Q: The target is a DUF4398 domain-containing protein from a Bdellovibrionales bacterium, possibly one domain of a longer chain; DUF marks a domain of unknown function. The binder is a nanobody, numbered sequentially along the chain shown. These are the two starting sequences.
Target: MVALGLWGCASSPPVAEYAIARTALESAREKEAARYASGYWHRAEEYYRKGEKAFQDSDFNGARGYFERARIFAEKAENSTRLKLFQTGEGIP
Starting nanobody: QVQLQESGGGLVQAGGSLRLSCAASGIKSVLVVAAWYRQTPGKQRERIAIILVDGLTNYVDSVKGRFTISRDDAKNTMYLQMNSLIPEDTAVYYCNLYQLALGVSGDFWGRGTQVTVSS

The two are predicted to dock like this:
Amino acid sequence: MVALGLWGCASSPPVAEYAIARTALESAREKEAARYASGYWHRAEEYYRKGEKAFQDSDFNGARGYFERARIFAEKAENSTRLKLFQTGEGIP
Amino acid sequence: QVQLQESGGGLVQAGGSLRLSCAASGIKSVLVVAAWYRQTPGKQRERIAIILVDGLTNYVDSVKGRFTISRDDAKNTMYLQMNSLIPEDTAVYYCNLYQLALGVSGDFWGRGTQVTVSS
């Protein structure tokens, strides 16, 4: 949509999407997904940072999309980590 | 059962400063996102400042550089420092908190505090 005329009619900030993405990233980090699923983890982290940048720039629709993507990749990272730990016998602890 | 209590409003001369406080009670989980809104008679309530858990902020252009939102999680309190006030800042100011928590996710609102800036 048209940029300049929309400043007075800005979309709502993506508060719920932010909260859910943040929670998903913290869960994946807690499972060490950065170690065991680095590709998915780095995508999740990249989308989260893009969400924050868009939020600061008042691009709330963009931020919403980035936070939703961050959540998706954080969940993939956590699931991939669980599978790899299962396949290697999870014998680390 | 989350309750928000604003304080610090009042009458101030143009060019002056004021600090609003918003104390939260009944919170038992993560305080996720906090914001300040304001409303003048006959207009819709306007979000003017928002702060995320990690301290990242967003401001509307009309208050950028003059207002600063902050939070003190140890006291469950949010603040709005208002500098270089102008008569157009006259409004009722509302504290808002979004909480993502077990069974109680959603927005909570204070009752508002009046700020009046005289010319």
């Amino acid at each position: 949509m048209v940029a300049l005329g929309l400043w007075g009619c800005a979309s709502s900030p993506p508060v719920a999407e932010y909260a859910i993405a943040r929670t998903a990233l913290e869960s994946a980090r807690e499972k060490e997904a950065a170690r065991y699923a680095s590709g998915y983890w780095h995508r999740a982290e990249e989308y989260y940072r893009k969400g924050e940048k868009a939020f600061q720039d008042s691009d709330f629709n963009g931020a919403r999309g980035y936070f939703e993507r961050a959540r998706i990749f954080a969940e993939k990272a956590e699931n991939s980590t669980r599978l790899k730990l299962f396949q290697t016998g999870e014998g680390i602890p | 059962q989350v309750q928000l209590q604003e304080s610090g409003g009042g009458l101030v001369q143009a060019g002056g400063s004021l600090r609003l406080s918003c104390a939260a009670s009944g919170i038992k989980s993560v305080l996720v996102v906090a914001a300040w809104y304001r409303q003048t008679p006959g207009k819709q309530r306007e979000r003017i400042a928002i702060i995320l858990v990690d301290g990242l902020t967003n401001y509307v252009d009309s208050v950028k550089g003059r207002f600063t939102i902050s939070r003190d999680d140890a006291k469950n309190t949010m603040y709005l420092q208002m500098n270089s006030l102008i008569p157009e800042d006259t409004a009722v100011y509302y504290c808002n908190l979004y909480q993502l928590a077990l069974g109680v996710s959603g927005d909570f609102w204070g009752r508002g505090t009046q700020v009046t800036v005289s010319s």
Where on the target does the nanobody sit?

A: It sits across two helices. One contributes Val15, Ala16, Tyr18, Ala19, Ile20, Arg22 and Thr23, with Pro13 in the loop just before it. The other contributes Glu52, Phe55, Gln56, Phe60 and Phe67, with Ser58 in a loop. The surface is largely greasy, with a few polar and charged groups. Structures and verdicts alike are computed by a model; none of this is measured at the bench.

Q: The starting design is the first template. What happens with Val32Thr and Val33Tyr in CDR1 plus Leu100Phe in CDR3?

A: This mutant is far inferior by the score, so the template stays. In the template, Val32 packs against target Tyr18 and Ala19, Val33 against Val15 and Tyr18, and Leu100 against Ala19 and Ile20. The model finds no reliable placement for the mutant, so its new contacts can't be read. Tyr33 is much bulkier than valine and may crowd the helix, but three edits change together.

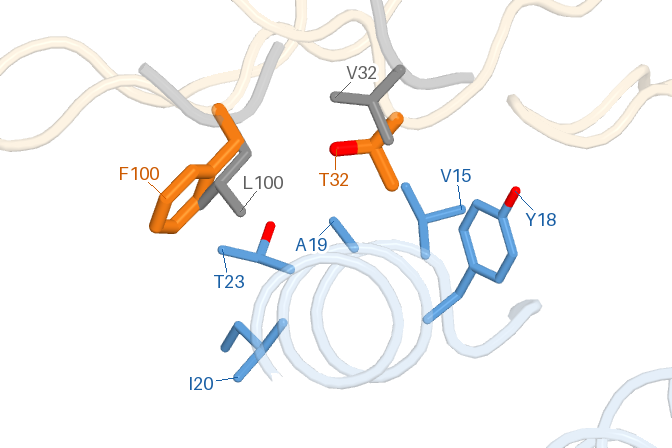
Val32Thr and Leu100Phe laid onto the earlier design's pose, with old side chains gray, new ones orange and target Val15, Tyr18, Ala19, Ile20 and Thr23 blue. Throughout, dashed lines are the polar contacts of just the one model drawn; only those that persist from model to model count as bonds in the text.

Q: And Val33Ile in CDR1, Val53Leu in CDR2 and Tyr98Trp in CDR3?

A: The predicted binding is much weaker, and the template is kept. Yet the contacts barely move. Ile33 still touches Val15 and Tyr18, and Trp98 still covers Val15, Ala16 and Ala19, as tyrosine does. Leu53 keeps its backbone H-bond to Tyr18 and adds packing there, beside Arg22. Unedited Leu100 loses Ile20, a small change that doesn't explain so large a drop.

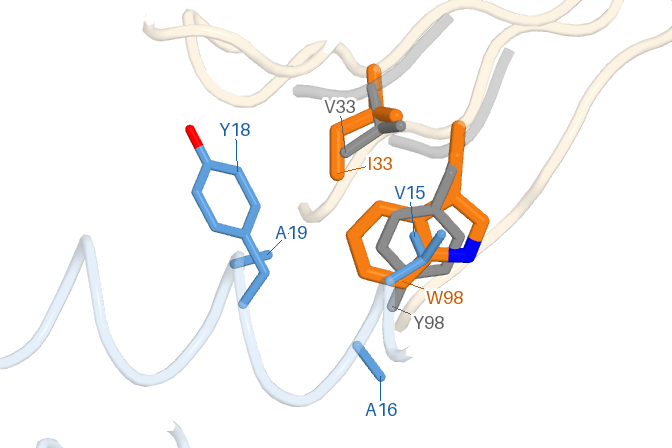
Val33Ile and Tyr98Trp beside target Val15, Ala16, Tyr18 and Ala19.

Q: What about Leu52Ile and Asp54Asn in CDR2, with Leu100Trp in CDR3?

A: They are together predicted to diminish binding greatly, so none is carried forward. Ile52 packs on Tyr18 and Phe55 just as Leu52 does. Asp54 places a negative charge near target Glu52, also negative; Asn54 instead forms an H-bond with it. Trp100 keeps Ala19 and Ile20 and gains an H-bond to Thr23. The one listed loss is Val53's backbone H-bond to Tyr18, which hardly accounts for the result.

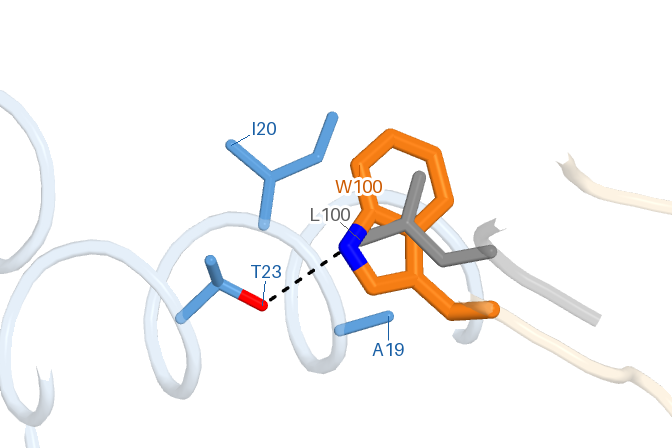
Leu100Trp beside target Ala19, Ile20 and Thr23.

Q: Does the template change with Val53Leu and Asp54Leu, neighbours in CDR2?

A: No; the mutant is inferior by the score, though the drop is less severe than those before it. Leu53 retains valine's backbone H-bond to Tyr18 and its packing on Arg22. Leu54 removes the acid near Glu52 and rests on Arg22 instead. On paper that looks harmless, and the contacts leave the loss unexplained.

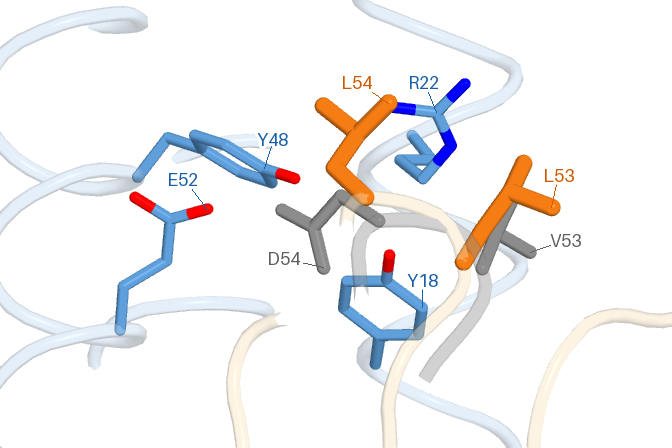
Val53Leu and Asp54Leu beside target Tyr18, Arg22, Tyr48 and Glu52.

Q: How does a more charged CDR2 fare, with Leu52Lys, Val53Lys and Asn58Asp?

A: Far worse by the score, and the template holds. Leu52 normally packs on Tyr18 and Phe55. Asn58 uses its side chain for H-bonds to Phe55's backbone and to Ser58, while touching Phe55 and Phe60. The mutant's placement is too uncertain to show what replaces these contacts. A likely cost is putting charged Lys52 where a greasy side chain meets two aromatic rings, though the edits aren't separated.

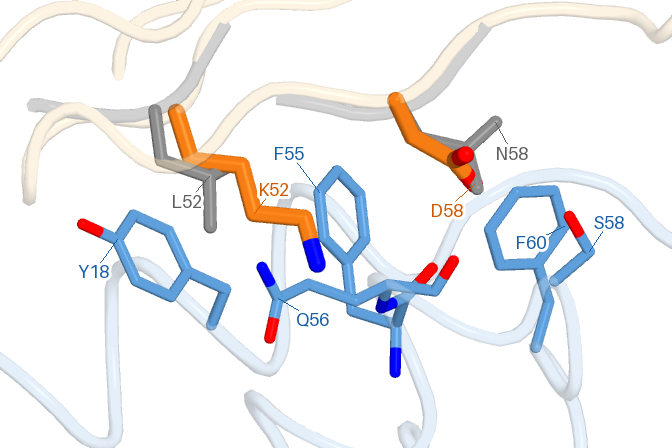
Leu52Lys and Asn58Asp laid onto the earlier design's pose, with target Tyr18, Phe55, Gln56, Ser58 and Phe60.

Q: Next come Leu31Val in CDR1 and Leu100Tyr in CDR3. Which way do they go?

A: They are predicted to boost binding, and both edits enter the template. Position 31 has no steady target contact before or after. Tyr100 keeps leucine's packing on Ala19 and Ile20 and extends to Thr23. Nearby, Asp54 gains an H-bond to Tyr18 while Val53 loses its backbone H-bond to that residue. The longer, aromatic Tyr100 may help by covering more of the helix, but the pair is not tested apart.

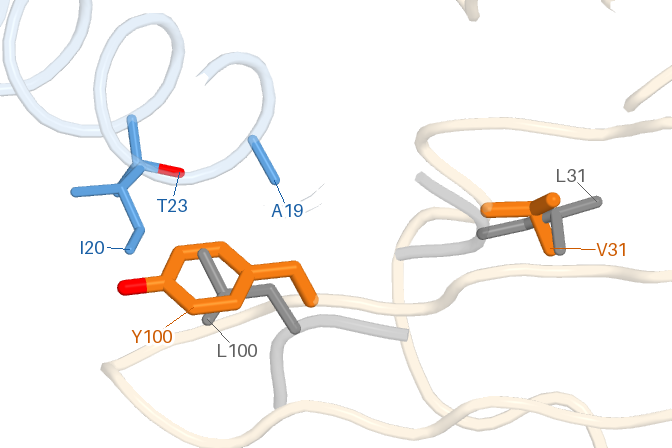
Leu31Val and Leu100Tyr beside target Ala19, Ile20 and Thr23.

Q: On this new template, what do Leu56Val in CDR2 and Tyr98Phe in CDR3 do?

A: This mutant is predicted to bind far more weakly, and the template is unchanged. The nanobody settles in a different pose. Leu56 packs on Glu52, Phe55 and Gln56, but Val56 has no steady contact. Tyr98 covers Val15, Ala16 and Ala19, whereas Phe98 meets Ile20. These differences describe the shift without showing which edit, if either, causes it.

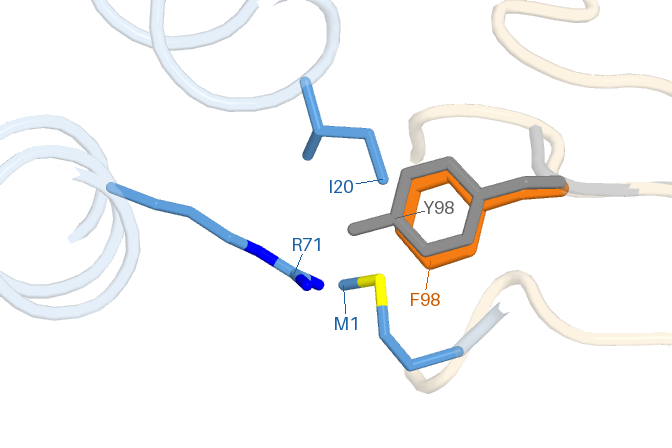
Tyr98Phe with the old binder laid onto the new pose, beside target Met1, Ile20 and Arg71.

Q: Suppose CDR2 takes Leu56Phe and Asn58Ile instead?

A: By the score this is much inferior, so the template survives again. The pose moves here too. Phe56 finds no steady partner, and Ile58 packs on Val15 instead of Phe55 and Phe60. Isoleucine cannot make asparagine's side-chain H-bonds to Phe55's backbone and Ser58; losing them plausibly hurts, although Leu56Phe changes at the same time.

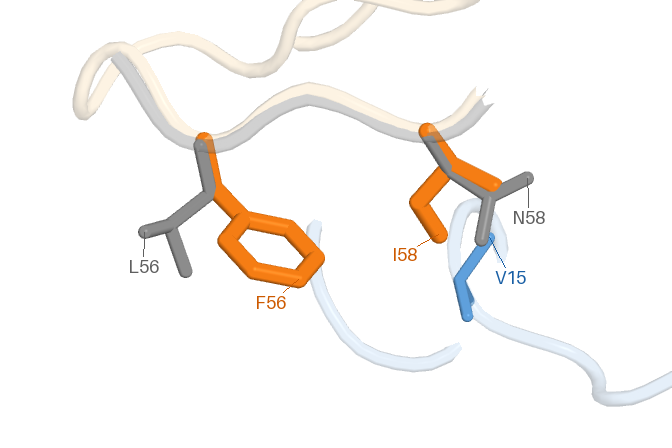
Leu56Phe and Asn58Ile with the old binder laid onto the new pose, beside target Val15.

Q: What if Ala34Met in CDR1 joins Leu56Val and Tyr98Phe?

A: The outcome is again far inferior by the score, and nothing is carried forward. Position 34 lacks a steady target contact with either residue. As in the earlier mutant with the other two edits, the pose differs, Val56 loses its partners and Phe98 meets Ile20. Ala34Met offers no visible remedy, and the contacts don't say what drives the shift.

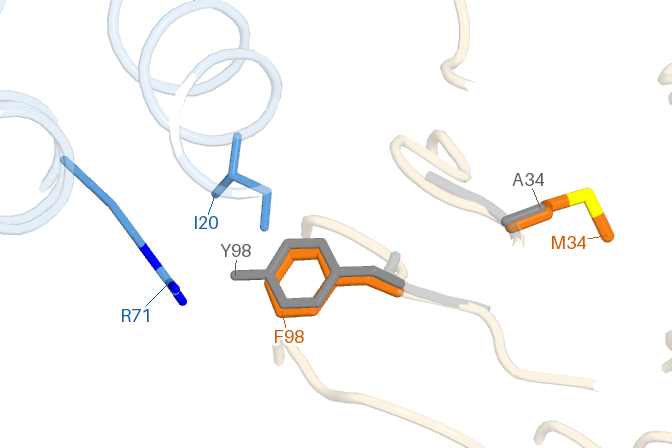
Ala34Met and Tyr98Phe with the old binder laid onto the new pose, beside target Ile20 and Arg71.

Q: Now Val30Gly in CDR1, with Asp54Pro and Leu56Val in CDR2?

A: The mutant is superior by the score and becomes the template with all three edits. Val30 only grazes Arg22, and Gly30 has no steady contact. Pro54 gives up Asp54's H-bond to Tyr18 but also its negative charge near Glu52. This time Val56 keeps leucine's packing on Glu52, Phe55 and Gln56. Val31 now packs on Tyr18, Ala19 and Arg22, while Val32 lets go of Tyr18 and Ala19, and Val53 stops packing on Tyr18. Easing the charge clash may contribute, but earlier mutants with Asn54 or Leu54 also remove that charge and still lose, so it cannot be the whole story.

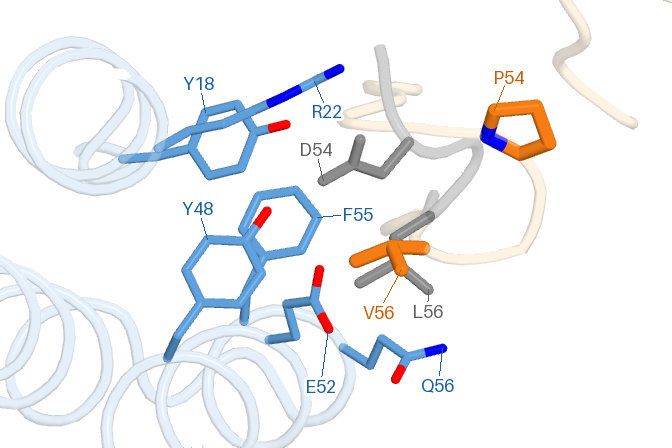
Asp54Pro and Leu56Val beside target Tyr18, Arg22, Tyr48, Glu52, Phe55 and Gln56.

Q: How does that template take Ile50Asn and Asn58His in CDR2, plus Tyr100Arg in CDR3?

A: Badly: binding is predicted to fall by a large margin, and the template remains. Ile50 packs on Pro13 and Phe55; Asn50 keeps only Phe55. His58 retains the H-bond to Ser58 and packing on Phe55 and Phe60, but not the H-bond to Phe55's backbone. Arg100 loses Thr23. Polar Asn50 probably suits the greasy Pro13 and Phe55 patch less well, though its share of the loss is unknown.

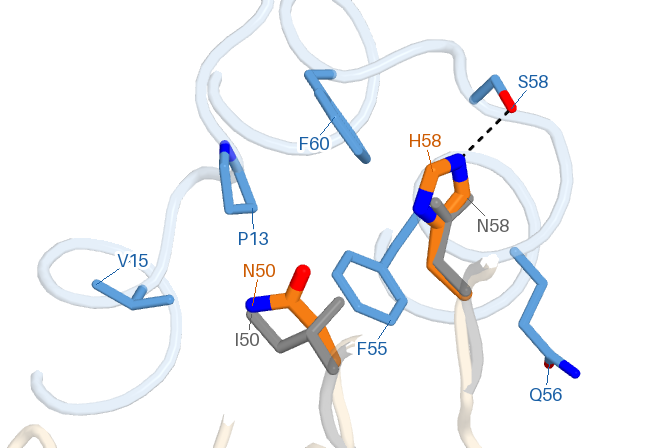
Ile50Asn and Asn58His beside target Pro13, Val15, Phe55, Gln56, Ser58 and Phe60.

Q: And Val33Leu in CDR1 with Leu52Ser and Val56Thr in CDR2?

A: This one is far inferior by the score, leaving the template in place. Leu33 adds Ala19 to valine's contacts with Val15 and Tyr18. Ser52 gains an H-bond to Tyr18 but gives up Phe55. Thr56 forms an H-bond to Glu52 and loses its packing on Phe55 and Gln56. Elsewhere, Val31 leaves Tyr18, and Gly55 drops its backbone H-bond to Gln56. Small, polar side chains likely cover Phe55 less well, an inference about the group rather than one edit.

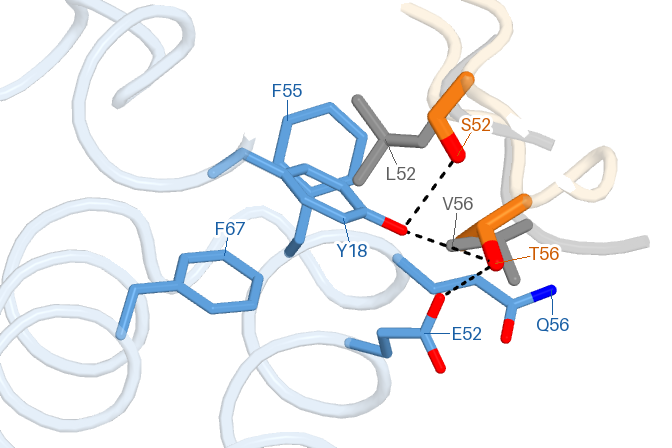
Leu52Ser and Val56Thr beside target Tyr18, Glu52, Phe55, Gln56 and Phe67.

Q: Is there any gain from Val31Ile in CDR1 and Tyr98Trp in CDR3?

A: Essentially none: the score is level, and the template is retained. Ile31 packs on the same Tyr18, Ala19 and Arg22 as valine. Trp98 keeps Val15 and Ala16 and adds Ala19, while Tyr100 loses Thr23. Similar greasy and aromatic contacts fit a near-even result.

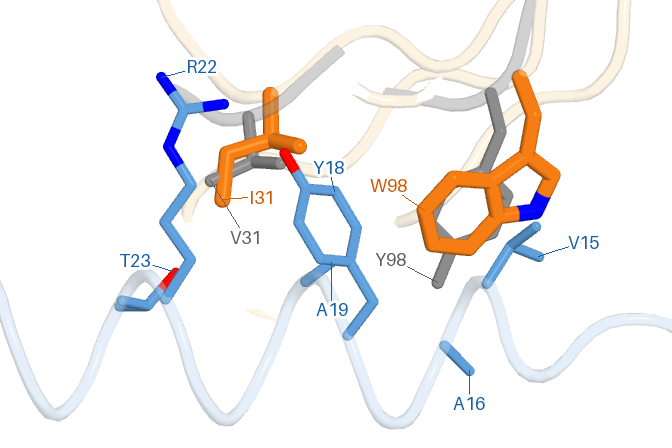
Val31Ile and Tyr98Trp beside target Val15, Ala16, Tyr18, Ala19, Arg22 and Thr23.

Q: What follows from Ile50Val and Val53Leu in CDR2, with Tyr100Val in CDR3?

A: A large predicted loss of binding follows, so the template stands. Val50 loses Pro13 and keeps Phe55. Residue 53 makes only glancing contact either way. Val100 holds Ala19 but no longer reaches Ile20 or Thr23. The shorter side chains at 50 and 100 leave less contact, which plausibly weakens the fit, without showing which matters more.

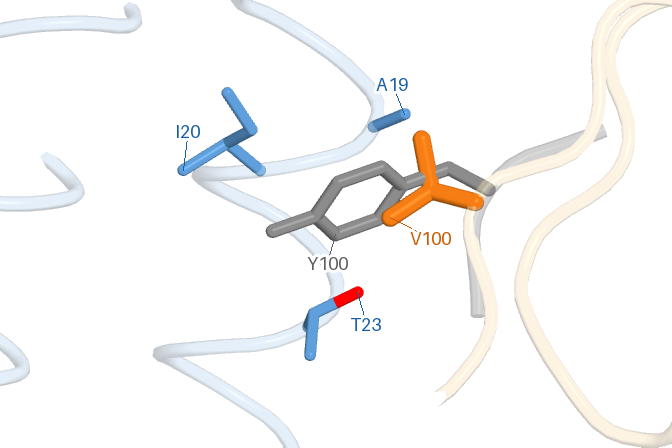
Tyr100Val beside target Ala19, Ile20 and Thr23.

Q: Do Ser29Gly in CDR1 and Gly55Asp in CDR2 matter?

A: Hardly: the mutant is on par with the template, which is not replaced. Residue 29 has no steady target contact in either version. Position 55 bonds to Gln56 through its own backbone, and Asp55 preserves that H-bond. Because the new side chain isn't needed for it, an even result makes sense.

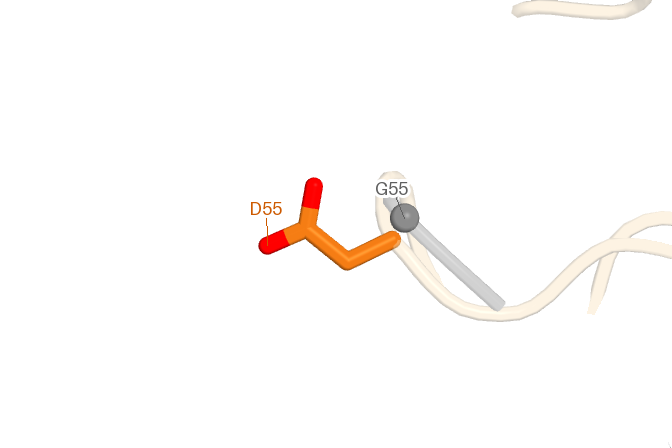
Gly55Asp, with no target residue close enough to be drawn.

Q: What of two more CDR2 edits, Leu52Phe and Thr57Ala?

A: Predicted binding is about unchanged, and the template keeps its own residues. Phe52 retains Tyr18 and Phe55 and reaches Phe67 as well. Residue 57 merely brushes Phe55 and Gln56, whether threonine or alanine. A large greasy ring evidently can fill position 52 in the model, but its extra contact brings no clear gain.

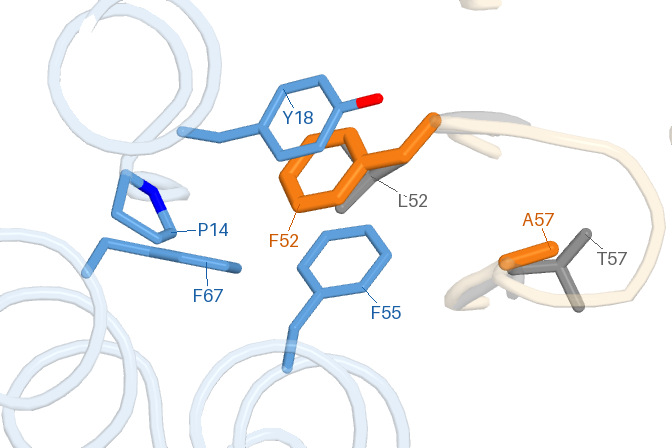
Leu52Phe and Thr57Ala beside target Pro14, Tyr18, Phe55 and Phe67.

Q: How about Leu52Thr in CDR2 with Tyr98Ile and Tyr100His in CDR3?

A: The score falls steeply, and none of the three is adopted. The template uses Leu52 against Tyr18 and Phe55, Tyr98 against Val15 and Ala16, and Tyr100 against Ala19, Ile20 and Thr23. No dependable pose emerges for the mutant, so replacement contacts are unknown. Thr52 is smaller and more polar than leucine, a plausible handicap beside those rings, but the edits are not isolated.

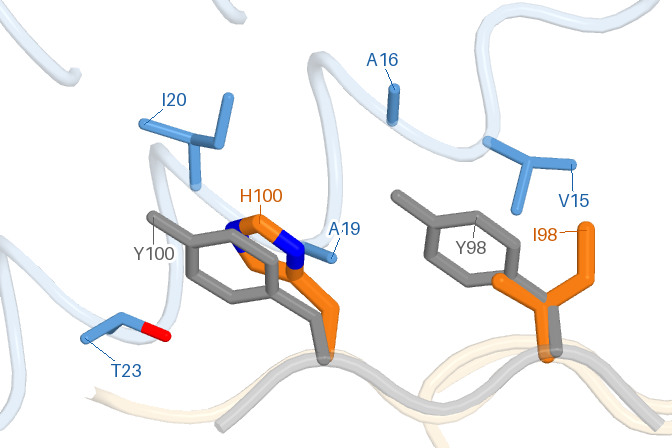
Tyr98Ile and Tyr100His laid onto the earlier design's pose, with target Val15, Ala16, Ala19, Ile20 and Thr23.

Q: And Val53Thr and Gly55Asp in CDR2 with Tyr98Phe in CDR3?

A: It comes out about equal by the score, so the template carries on. Thr53 still only skims Tyr18, Arg22 and Glu52. Asp55 again keeps the backbone H-bond to Gln56. Phe98 packs on Val15 and Ala16 and adds Ala19. Keeping an aromatic ring at 98 likely preserves the fit, even without tyrosine's hydroxyl.

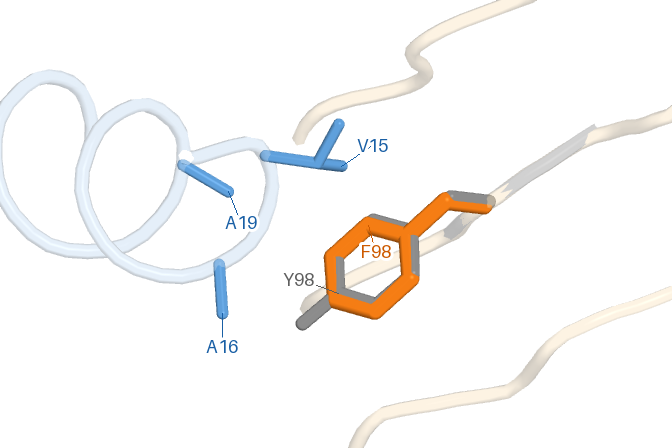
Tyr98Phe beside target Val15, Ala16 and Ala19.

Q: Which design ends up best?

A: The best is the template carrying Leu31Val and Leu100Tyr, then Val30Gly, Asp54Pro and Leu56Val. It is superior to the starting design by the score, and its modelled interface is confident.
Final nanobody: QVQLQESGGGLVQAGGSLRLSCAASGIKSGVVVAAWYRQTPGKQRERIAIILVPGVTNYVDSVKGRFTISRDDAKNTMYLQMNSLIPEDTAVYYCNLYQYALGVSGDFWGRGTQVTVSS

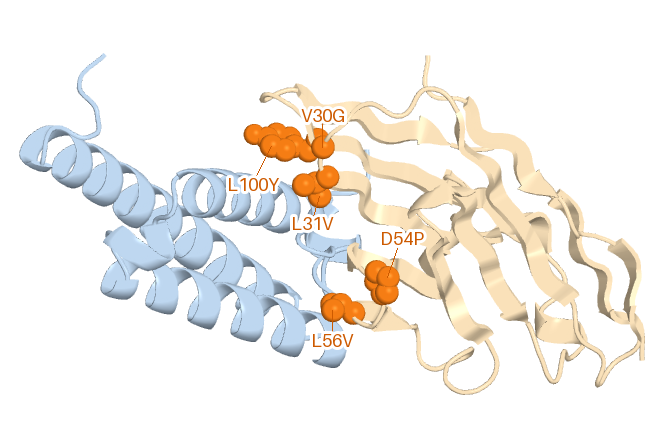
The whole final complex, with the target pale blue, the binder pale orange and the side chains that differ from the start as orange spheres.

Q: So what does this target want from a binder?

A: The predictions favor a greasy CDR2 centre. Ile50 covers Pro13 and Phe55, and both replacements that lose Pro13 belong to much weaker mutants. Position 52 favors leucine, with phenylalanine tolerated; lysine, serine and threonine appear only in large losses. So does isoleucine, despite similar contacts. Val56 works in the best design, but its earlier failures alongside Phe98 show that context matters.

Asn58 is worth keeping for its side-chain H-bonds to Phe55's backbone and Ser58: aspartate, isoleucine and histidine all occur in far weaker mutants. Position 55 serves through its backbone, so glycine or aspartate will do. At 54, proline belongs to the best design, and avoiding an acid near Glu52 is sensible but not sufficient.

Against the first helix, Val31 or Ile31 suits the final template, and Val33 is the safest choice seen. Position 98 accepts tyrosine, tryptophan or phenylalanine there. Tyr100 is favored for reaching Ala19, Ile20 and Thr23; phenylalanine, tryptophan, arginine, valine and histidine all sit in losing mutants. Framework Arg47 touches Pro13 but is never varied. Since most edits arrive in groups, these are predicted preferences, not proven effects of single residues.